User: The target is a PIN domain-containing protein from Bacteria candidate phyla, possibly one domain of a longer chain. Its site is mostly helical, with a short loop alongside, and the binder is a nanobody.

Target sequence: MKVFFDTGAFIALFVSQEKYHKQVAKKYDFYRNQRALFYTSYYILDELFTRFIYDFGAKATEKVINLLVKSIEKEEIKVLDIDEETFKKSLNILSKFSEHKISFTDATTYTLFKDLKLDEVFTLDSDFKKIGLKTSF

Starting nanobody: EVQLQESGGGLVQAGGSLRLSCAASGRTSDITYMGWFRQAPGKEREFVAEIFSGNGSTYYADSVKGRFTISRDNAKNTVYLQMNSLKPEDTAVYYCAAIYGLTIDYAYWGQGTQVTVSS

Predicted starting complex, target first:
């Protein structure tokens, strides 16, 4: 099973005070027990670190960086690049789903999901389901 | 589950030194941070120091920086707090704590060990 980590799932997992933390943590354990392969992208990490600085401050963000670097080094999460081809495809995806008002980062997630034939998006955002991706919830 | 056991507390004169130990047991492979907190009588628990299991990065509260050193023995799943130049205001119960998995919050706590610094 190939699972794409979205920003909302990361935040809910990292911060135990988040409303859906327990639900997300339980799903993460389920994926690990199924020996899922985890993916994310540099655009998701950009969004994640930016939100952490604004919402939780520098110290919390440093911990998130340390945890993610460790997970990447242990090959528990693979970080996907947004190359020029992926970028251009994502511009078309943004247009295709213009009525859903998805972010460009979401469009890049869609592109990577399709190109790498991923199985699920690990997310709390209903928008991925609305554009036809299988989601964790 | 993770269990934490502190040791090494005691009575020491101001200017003296003390070394605290915290042994972790249980599912220790998923511990990502270990740290020390302290609680003086009538005060809230406060952060003292922490160490990251990955690259060994450390962080200290300003009140102890330069005097306290946190370290880890990976083989023993044990962290230490070397406390030098102790002051009466360092008198507190010292707690070992751990972060597990991908959360950034301390979820596991030891029972605490008393440190008393006499003037």
């Amino acid at each position: 099973m190939k699972v794409f980590f979205d920003t909302g799932a990361f935040i809910a997992l990292f911060v135990s005070q988040e409303k859906y933390h327990k639900q997300v943590a339980k799903k993460y354990d389920f994926y690990r027990n199924q020996r899922a392969l985890f993916y994310t992208s540099y655009y998701i990490l950009d969004e994640l670190f930016t939100r952490f600085i604004y919402d939780f401050g520098a110290k919390a963000t440093e911990k998130v960086i340390n945890l993610l670097v460790k997970s990447i080094e242990k090959e528990e999460i693979k970080v996907l690049d947004i190359d020029e081809e992926t970028f251009k495809k994502s511009l078309n995806i943004l247009s295709k789903f213009s009525e859903h008002k998805i972010s460009f980062t979401d469009a890049t997630t869609y592109t990577l999901f399709k190109d790498l034939k991923l199985d699920e998006v690990f997310t709390l955002d209903s928008d991925f389901k609305k554009i036809g991706l299988k989601t964790s919830f | 589950e993770v269990q934490l056991q502190e040791s090494g507390g005691g009575l020491v004169q101001a200017g003296g030194s003390l070394r605290l130990s915290c042994a972790a047991s249980g599912r220790t492979s998923d511990i990502t941070y270990m740290g020390w907190f302290r609680q003086a009588p009538g005060k809230e628990r406060e952060f003292v120091a922490e160490i990251f299991s990955g690259n060994g990065s450390t962080y200290y509260a300003d009140s102890v920086k330069g005097r306290f050193t946190i370290s880890r023995d990976n083989a023993k799943n044990t962290v230490y707090l070397q406390m030098n130049s102790l002051k009466p205001e360092d008198t507190a119960v010292y707690y070992c704590a751990a972060i597990y998995g991908l959360t950034i919050d301390y979820a596991y706590w030891g029972q605490g060990t008393q440190v008393t610094v006499s003037s």

What does the site offer?

Advisor: It combines hydrophobic residues, including Leu13, Phe14, Tyr28 and Leu67, with a loop from Val15 to Gln17 and a lysine-rich helix carrying Lys59, Glu62, Lys63, Asn66, Lys70, Glu73 and Lys74. Numbering is sequential along each chain, with no antibody scheme. All structures and outcomes here are computed, not measured. Each step is compared with the parent, the best design so far.

User: The first edit is p.Phe52Asp, in CDR2. The nanobody's Phe52 rests against target Asn66 and Lys70. What happens?

Advisor: Predicted affinity decreases. Asp52 forms a salt bridge with Lys70, but the ring's packing disappears, along with target contacts from nanobody Thr32, Tyr33 and Ser53. An exposed charge pair probably cannot replace a broad surface seated on the helix.

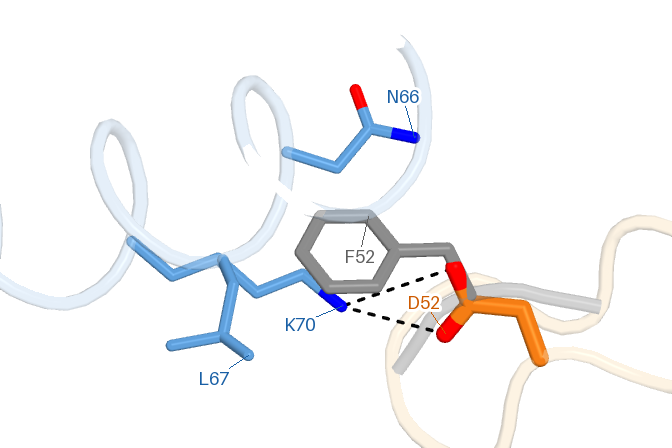
The p.Phe52Asp edit beside target Asn66, Leu67 and Lys70, with the old side chain gray, the new one orange and target residues blue. In every panel, a dashed line is a polar contact in that particular model; only those that persist from model to model count as bonds in the text.

User: What about p.Tyr59Phe? That CDR2 tyrosine lies against target Lys59.

Advisor: Predicted binding is unchanged, and the parent stays. Phenylalanine keeps the Lys59 contact, suggesting that the hydroxyl adds little in this design.

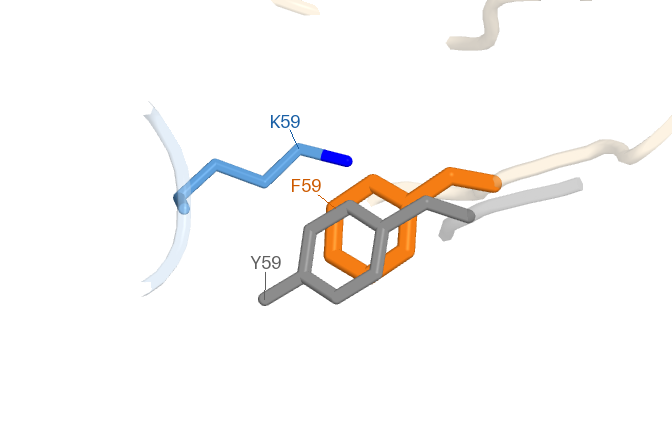
The p.Tyr59Phe edit next to target Lys59.

User: In CDR3, Leu102 packs against target Leu13, Phe14 and Tyr28. How does p.Leu102Met fare?

Advisor: The modelled interaction gets stronger, and this becomes the parent. Met102 touches the same residues, so the contacts alone don't explain the gain. Its flexible, unbranched side chain may fit the hydrophobic patch more comfortably.

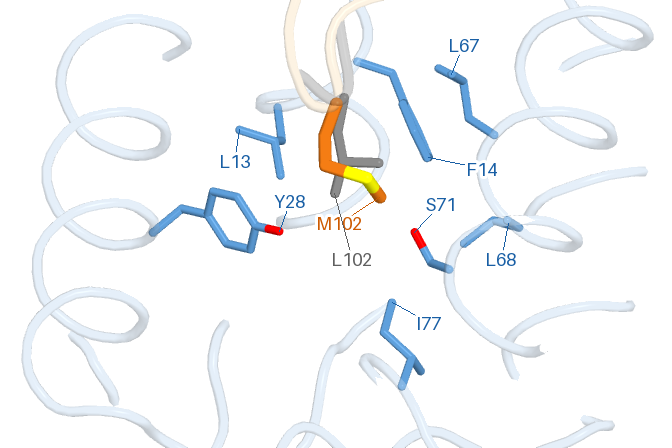
The p.Leu102Met edit among target residues including Leu13, Phe14 and Tyr28.

User: Next is p.Ser57Arg+p.Asp105Ile. Ser57 in CDR2 has no stable contact, while Asp105 in CDR3 sits against target Ser16, hydrogen-bonding to its side chain and backbone.

Advisor: Predicted affinity decreases sharply. Arg57 only grazes target Asn66, Ile105 lies against Gln17, and nanobody Tyr59 shifts from Lys59 to Glu62 and Asn66. Losing the Ser16 bonds is a plausible cost, though the two edits' effects cannot be separated.

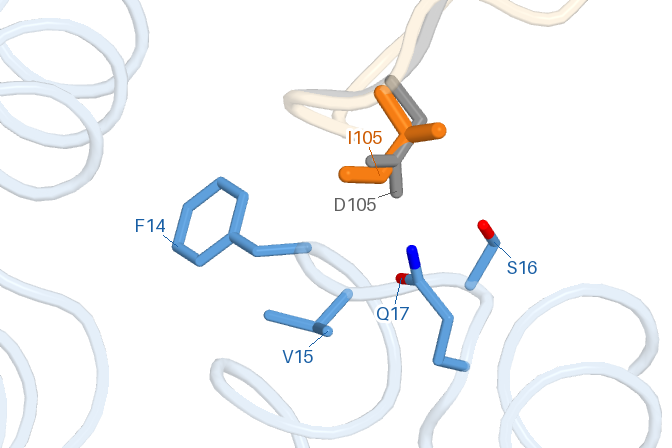
The p.Asp105Ile edit beside target Phe14, Val15, Ser16 and Gln17.

User: And p.Ile104Met? This CDR3 isoleucine makes a backbone-to-backbone hydrogen bond with target Phe14 and packs against Phe14, Ala60 and Lys63.

Advisor: The calculation disfavors it. Met104 keeps the backbone bond and reaches the target's Phe52 and Val64, but leaves Lys63. Nanobody Ile99 also loses Lys63, and Thr103 and Asp105 lose hydrogen bonds to the target backbone, despite new contacts in CDR1. Branched isoleucine may be better at holding CDR3 in position.

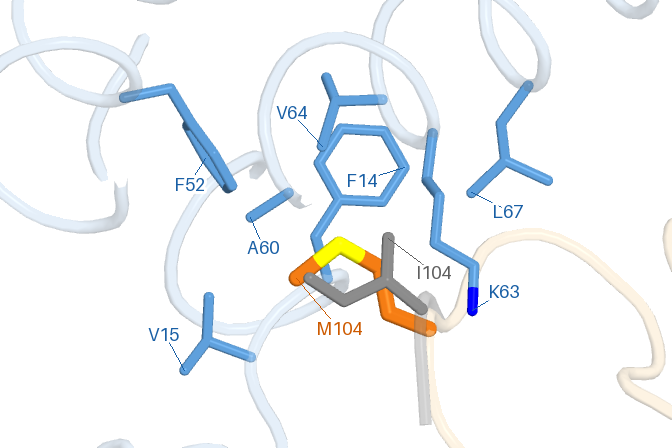
The p.Ile104Met edit with target Phe14, Phe52, Ala60, Lys63 and Val64.

User: What does p.Asp105Gly do, removing the side chain that bonds to target Ser16?

Advisor: Predicted binding is reduced. Gly105 merely brushes target Phe14, and nanobody Thr103 moves its backbone-directed hydrogen bond from Phe14 to Leu13. This single edit suggests that the aspartate helps anchor CDR3, although glycine's flexibility could also contribute.

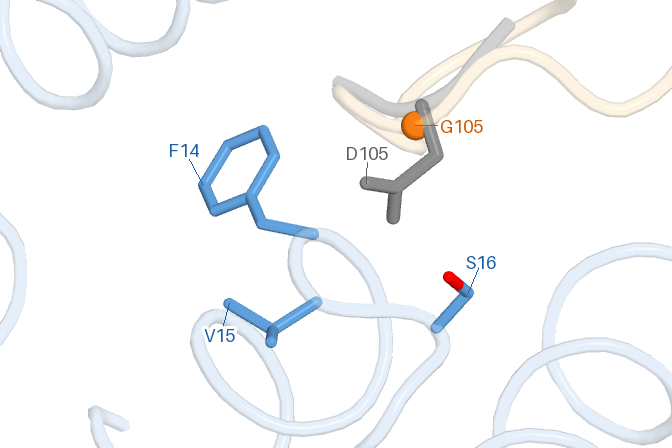
The p.Asp105Gly edit near target Phe14, Val15 and Ser16.

User: Now p.Ser57Phe+p.Thr103Tyr. Ser57 has no regular partner, and Thr103 in CDR3 hydrogen-bonds to the backbone of target Phe14.

Advisor: By the model, this design is far less likely to bind. Phe57 hardly reaches target Asn66. Tyr103 gives up the hydrogen bond to pack against Leu13, His21 and Ala25, while nanobody Ile104 trades Ala60 for target Phe52. The added bulk may displace CDR3, but either edit could be responsible.

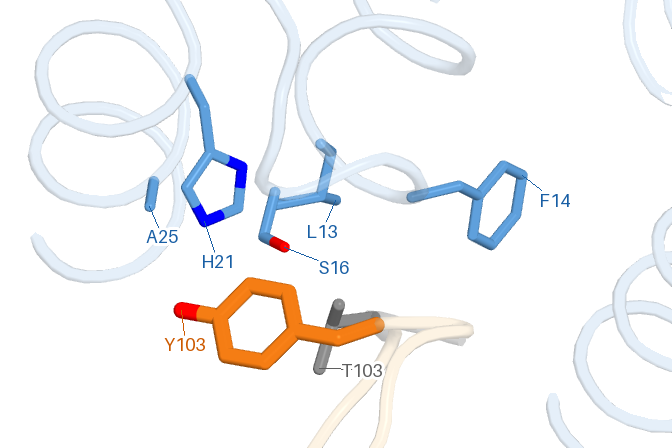
The p.Thr103Tyr edit with target Leu13, Phe14, His21 and Ala25.

User: Ser53 in CDR2 hydrogen-bonds to target Lys70. What comes of p.Ser53Leu?

Advisor: Predicted affinity holds about level, and the parent is retained. Leu53 makes no lasting target contact, so the serine's bond seems dispensable, as exposed bonds competing with water often are.

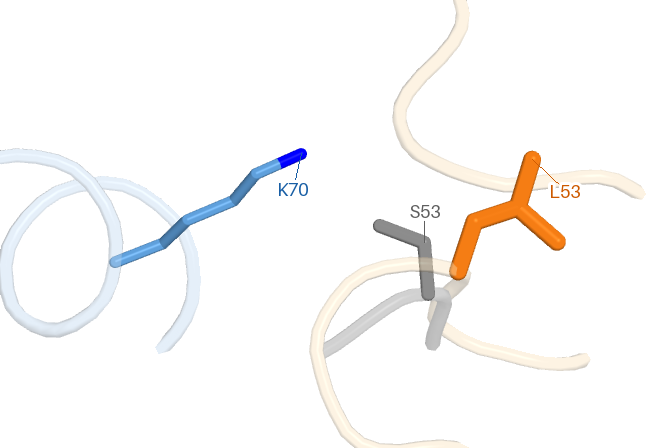
The p.Ser53Leu edit near target Lys70.

User: How about p.Asp105Glu? It lengthens the acid that bonds to target Ser16.

Advisor: The modelled interaction gets weaker. Glu105 keeps the same hydrogen bonds and packing with Ser16, so the contacts don't account for the drop. A longer, more mobile side chain may cost more to hold in place.

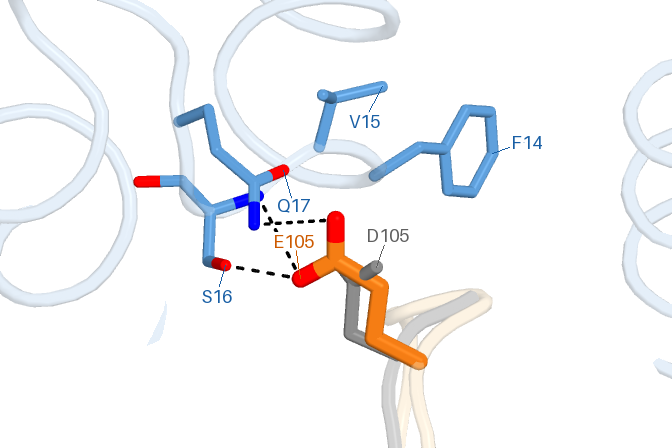
The p.Asp105Glu edit beside target Ser16 and its neighbors Phe14, Val15 and Gln17.

User: Consider p.Ser53Leu+p.Met102Phe. Ser53 bonds to target Lys70, and Met102 sits against Leu13, Phe14 and Tyr28.

Advisor: Predicted binding is essentially unchanged, so neither edit is kept. Leu53 again finds no partner, while Phe102 keeps methionine's contacts and adds target Leu67, Ser71 and Ile77. The patch apparently has room for a ring, but touching more residues brings no evident gain.

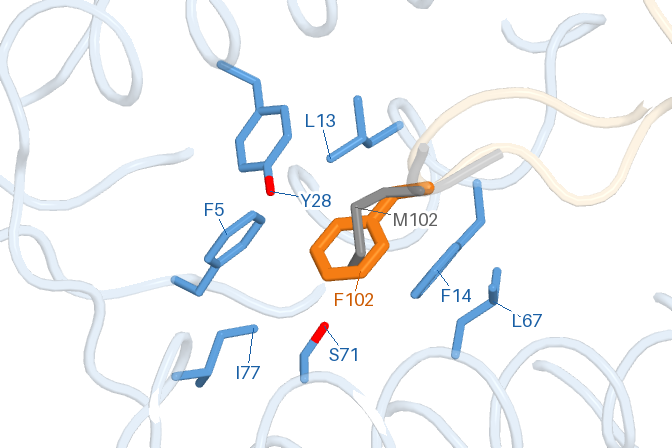
The p.Met102Phe edit among target Leu13, Phe14, Tyr28, Leu67, Ser71 and Ile77.

User: What of p.Thr32Tyr+p.Asp105Phe? Thr32 in CDR1 contacts target Leu67, and Asp105 bonds to Ser16.

Advisor: The pair is disfavored by the calculation. Tyr32 lies against Leu67 and Lys70, while nanobody Phe52 and Ser53 lose Lys70. Phe105 rests on target Val15, without the Ser16 bonds. Both disturbances could matter, and this step cannot rank them.

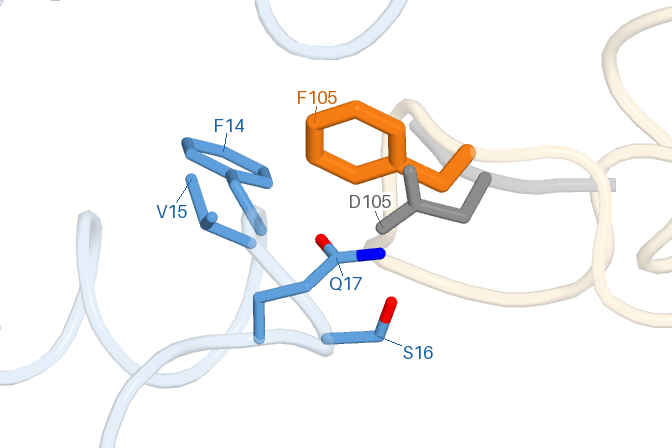
The p.Asp105Phe edit alongside target Phe14, Val15, Ser16 and Gln17.

User: Then p.Gly101Pro+p.Asp105Ser, both in CDR3. Gly101 skims target Leu67, and Asp105 holds Ser16.

Advisor: Predicted binding is greatly reduced. Pro101 scarcely meets target Arg32. Ser105 keeps the Ser16 hydrogen bonds but not the packing, and nanobody Phe52 loses Lys70, although Met102 and Thr103 pick up contacts. Proline may constrain the loop awkwardly, or serine may be a poor substitute for the acid; neither is isolated.

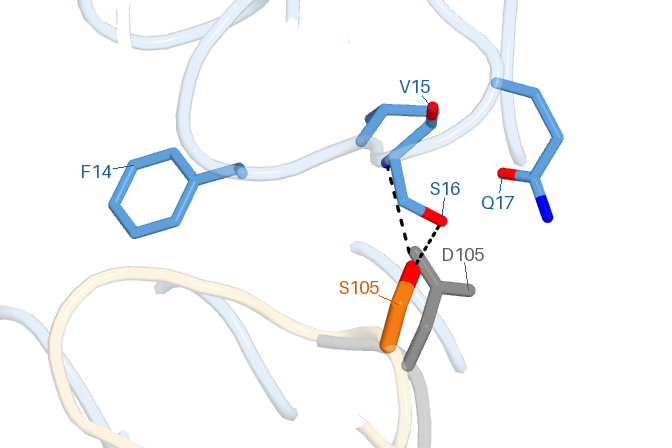
The p.Asp105Ser edit with target Phe14, Val15, Ser16 and Gln17.

User: Gly54 in CDR2 has no consistent target contact. What follows from p.Gly54Tyr?

Advisor: Predicted affinity increases, making this the new parent. Tyr54 packs along target Lys70, Glu73 and Lys74 and hydrogen-bonds to Glu73. Nanobody Ser53 loses its Lys70 bond, and Tyr59 leaves Lys59 to bond with Asn66. Tyrosine likely suits this spot because its ring can cover the lysines' hydrocarbon stems while its hydroxyl meets the acid.

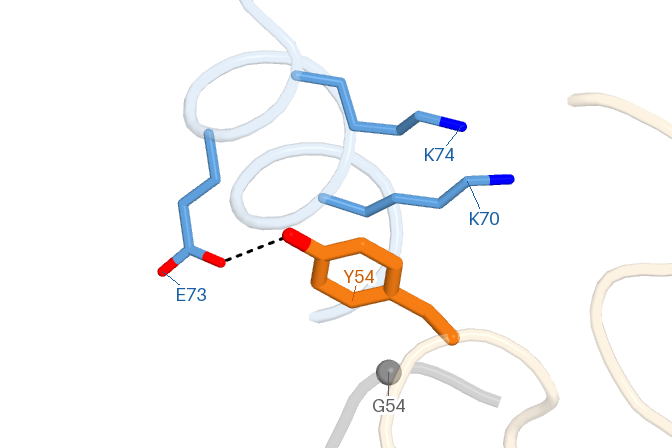
The p.Gly54Tyr edit beside target Lys70, Glu73 and Lys74.

User: In this parent, neither Ser53 nor Ser57 touches the target reliably. What about p.Ser53Leu+p.Ser57Lys?

Advisor: Predicted binding is improved, and both edits carry forward. Lys57 forms a salt bridge with target Glu62, and nanobody Tyr59 gains a hydrogen bond to that glutamate. Leu53 still has no partner and was neutral alone earlier, so lysine is the likelier contributor, though it is not tested alone. Charge may not suffice, since Arg57, in a different design, made no such bridge.

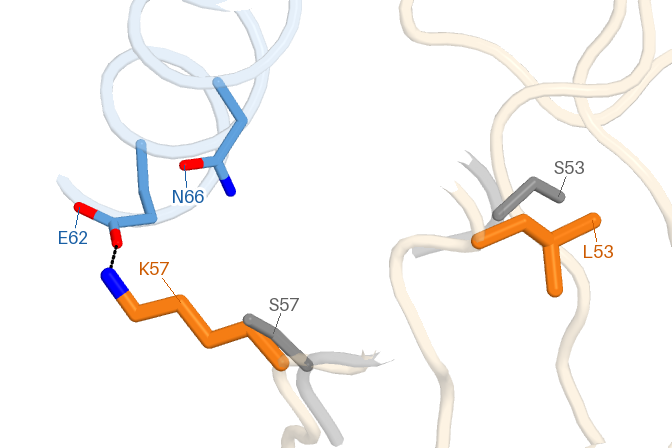
The p.Ser57Lys and p.Ser53Leu edits, with target Glu62 and Asn66.

User: Thr103 now only brushes target Leu13, Phe14 and Leu67. Does p.Thr103Ser matter?

Advisor: The modelled interaction stays about the same, as does the parent. Ser103 makes the same faint contacts, so threonine's methyl group probably contributes little.

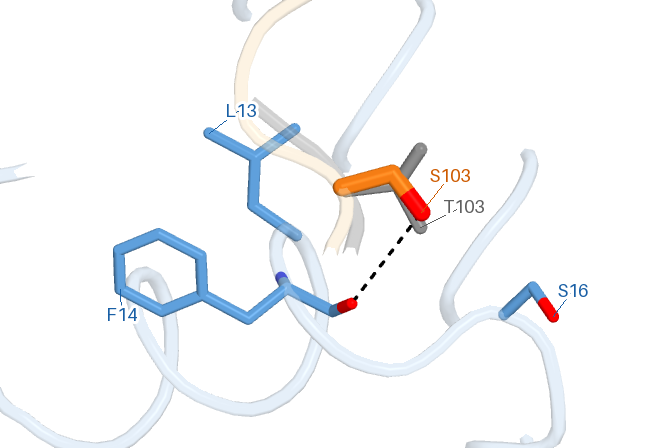
The p.Thr103Ser edit near target Leu13, Phe14 and Ser16.

User: What happens with p.Phe52Ala? The nanobody's ring now lies across target Asn66, Leu67 and Lys70.

Advisor: Predicted affinity decreases steeply. Ala52 has no stable target contact, nanobody Tyr54 loses Lys74, and Tyr59 loses its bond to Asn66. Together with the aspartate result, this suggests that the ring both covers the helix and supports neighboring contacts.

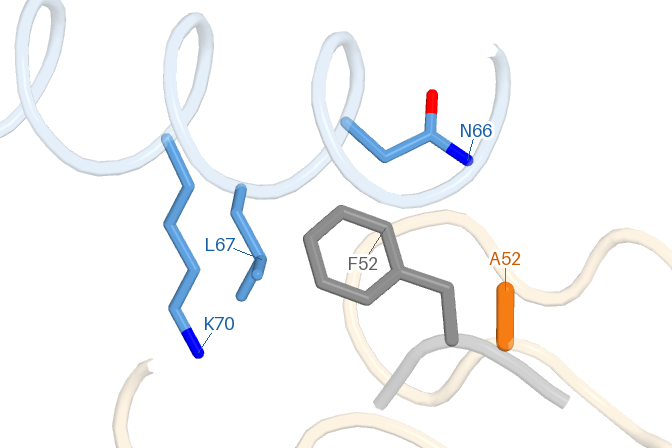
The p.Phe52Ala edit opposite target Asn66, Leu67 and Lys70.

User: And p.Tyr54Gln? The tyrosine packs along target Lys70, Glu73 and Lys74 and bonds to Glu73.

Advisor: The design is less likely to bind, by the model. Gln54 retains only Lys70, and nanobody Phe52 loses Leu67. Glutamine can form hydrogen bonds, but seems to lack the reach and flat surface that tyrosine supplies here.

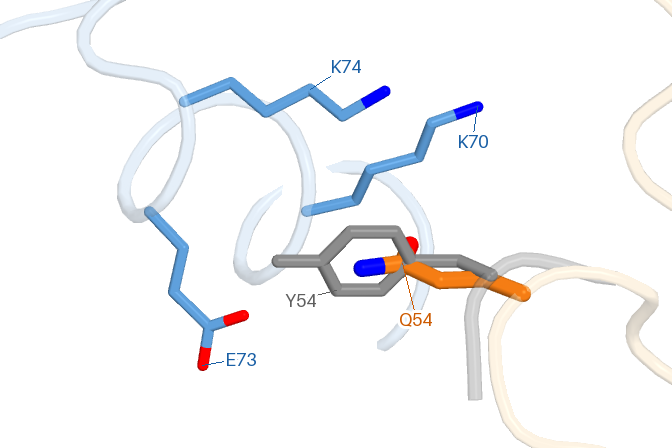
The p.Tyr54Gln edit next to target Lys70, Glu73 and Lys74.

User: Which design comes out best?

Advisor: The one carrying p.Ser53Leu+p.Gly54Tyr+p.Ser57Lys+p.Leu102Met. Its predicted binding is far better than the starting nanobody's, and its interface is modelled with confidence.

Final sequence: EVQLQESGGGLVQAGGSLRLSCAASGRTSDITYMGWFRQAPGKEREFVAEIFLYNGKTYYADSVKGRFTISRDNAKNTVYLQMNSLKPEDTAVYYCAAIYGMTIDYAYWGQGTQVTVSS

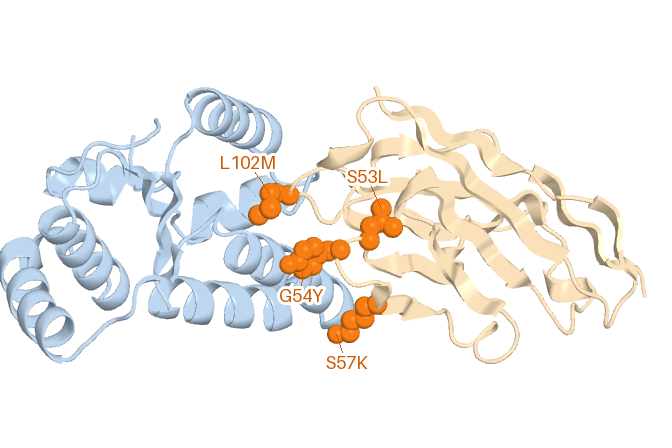
The whole final complex, with the target pale blue, the nanobody pale orange and side chains that differ from the start as orange spheres.

User: So what does this target want from a binder?

Advisor: Along the lysine-rich helix, the predictions favor aromatic packing: nanobody Phe52 over target Asn66, Leu67 and Lys70, and Tyr54 along Lys70, Glu73 and Lys74. They also favor the design in which Lys57 and Tyr59 engage target Glu62. Nanobody Thr32, Tyr33, Glu50 and Ile99 add contacts around target Lys63, Asn66 and Leu67, though none is tested alone.

In CDR3, the predictions favor methionine over leucine at 102 against target Leu13, Phe14 and Tyr28, with phenylalanine apparently tolerated. They prefer isoleucine to methionine at 104, and aspartate at 105 for target Ser16. Position 53 accepts serine or leucine, and 103 threonine or serine.

They argue against removing the rings at 52 and 54 or replacing Asp105, even with glutamate. Proline at 101, tyrosine at 32 or 103, and arginine or phenylalanine at 57 appear only in disfavored pairs, so they warrant caution without being individually ruled out.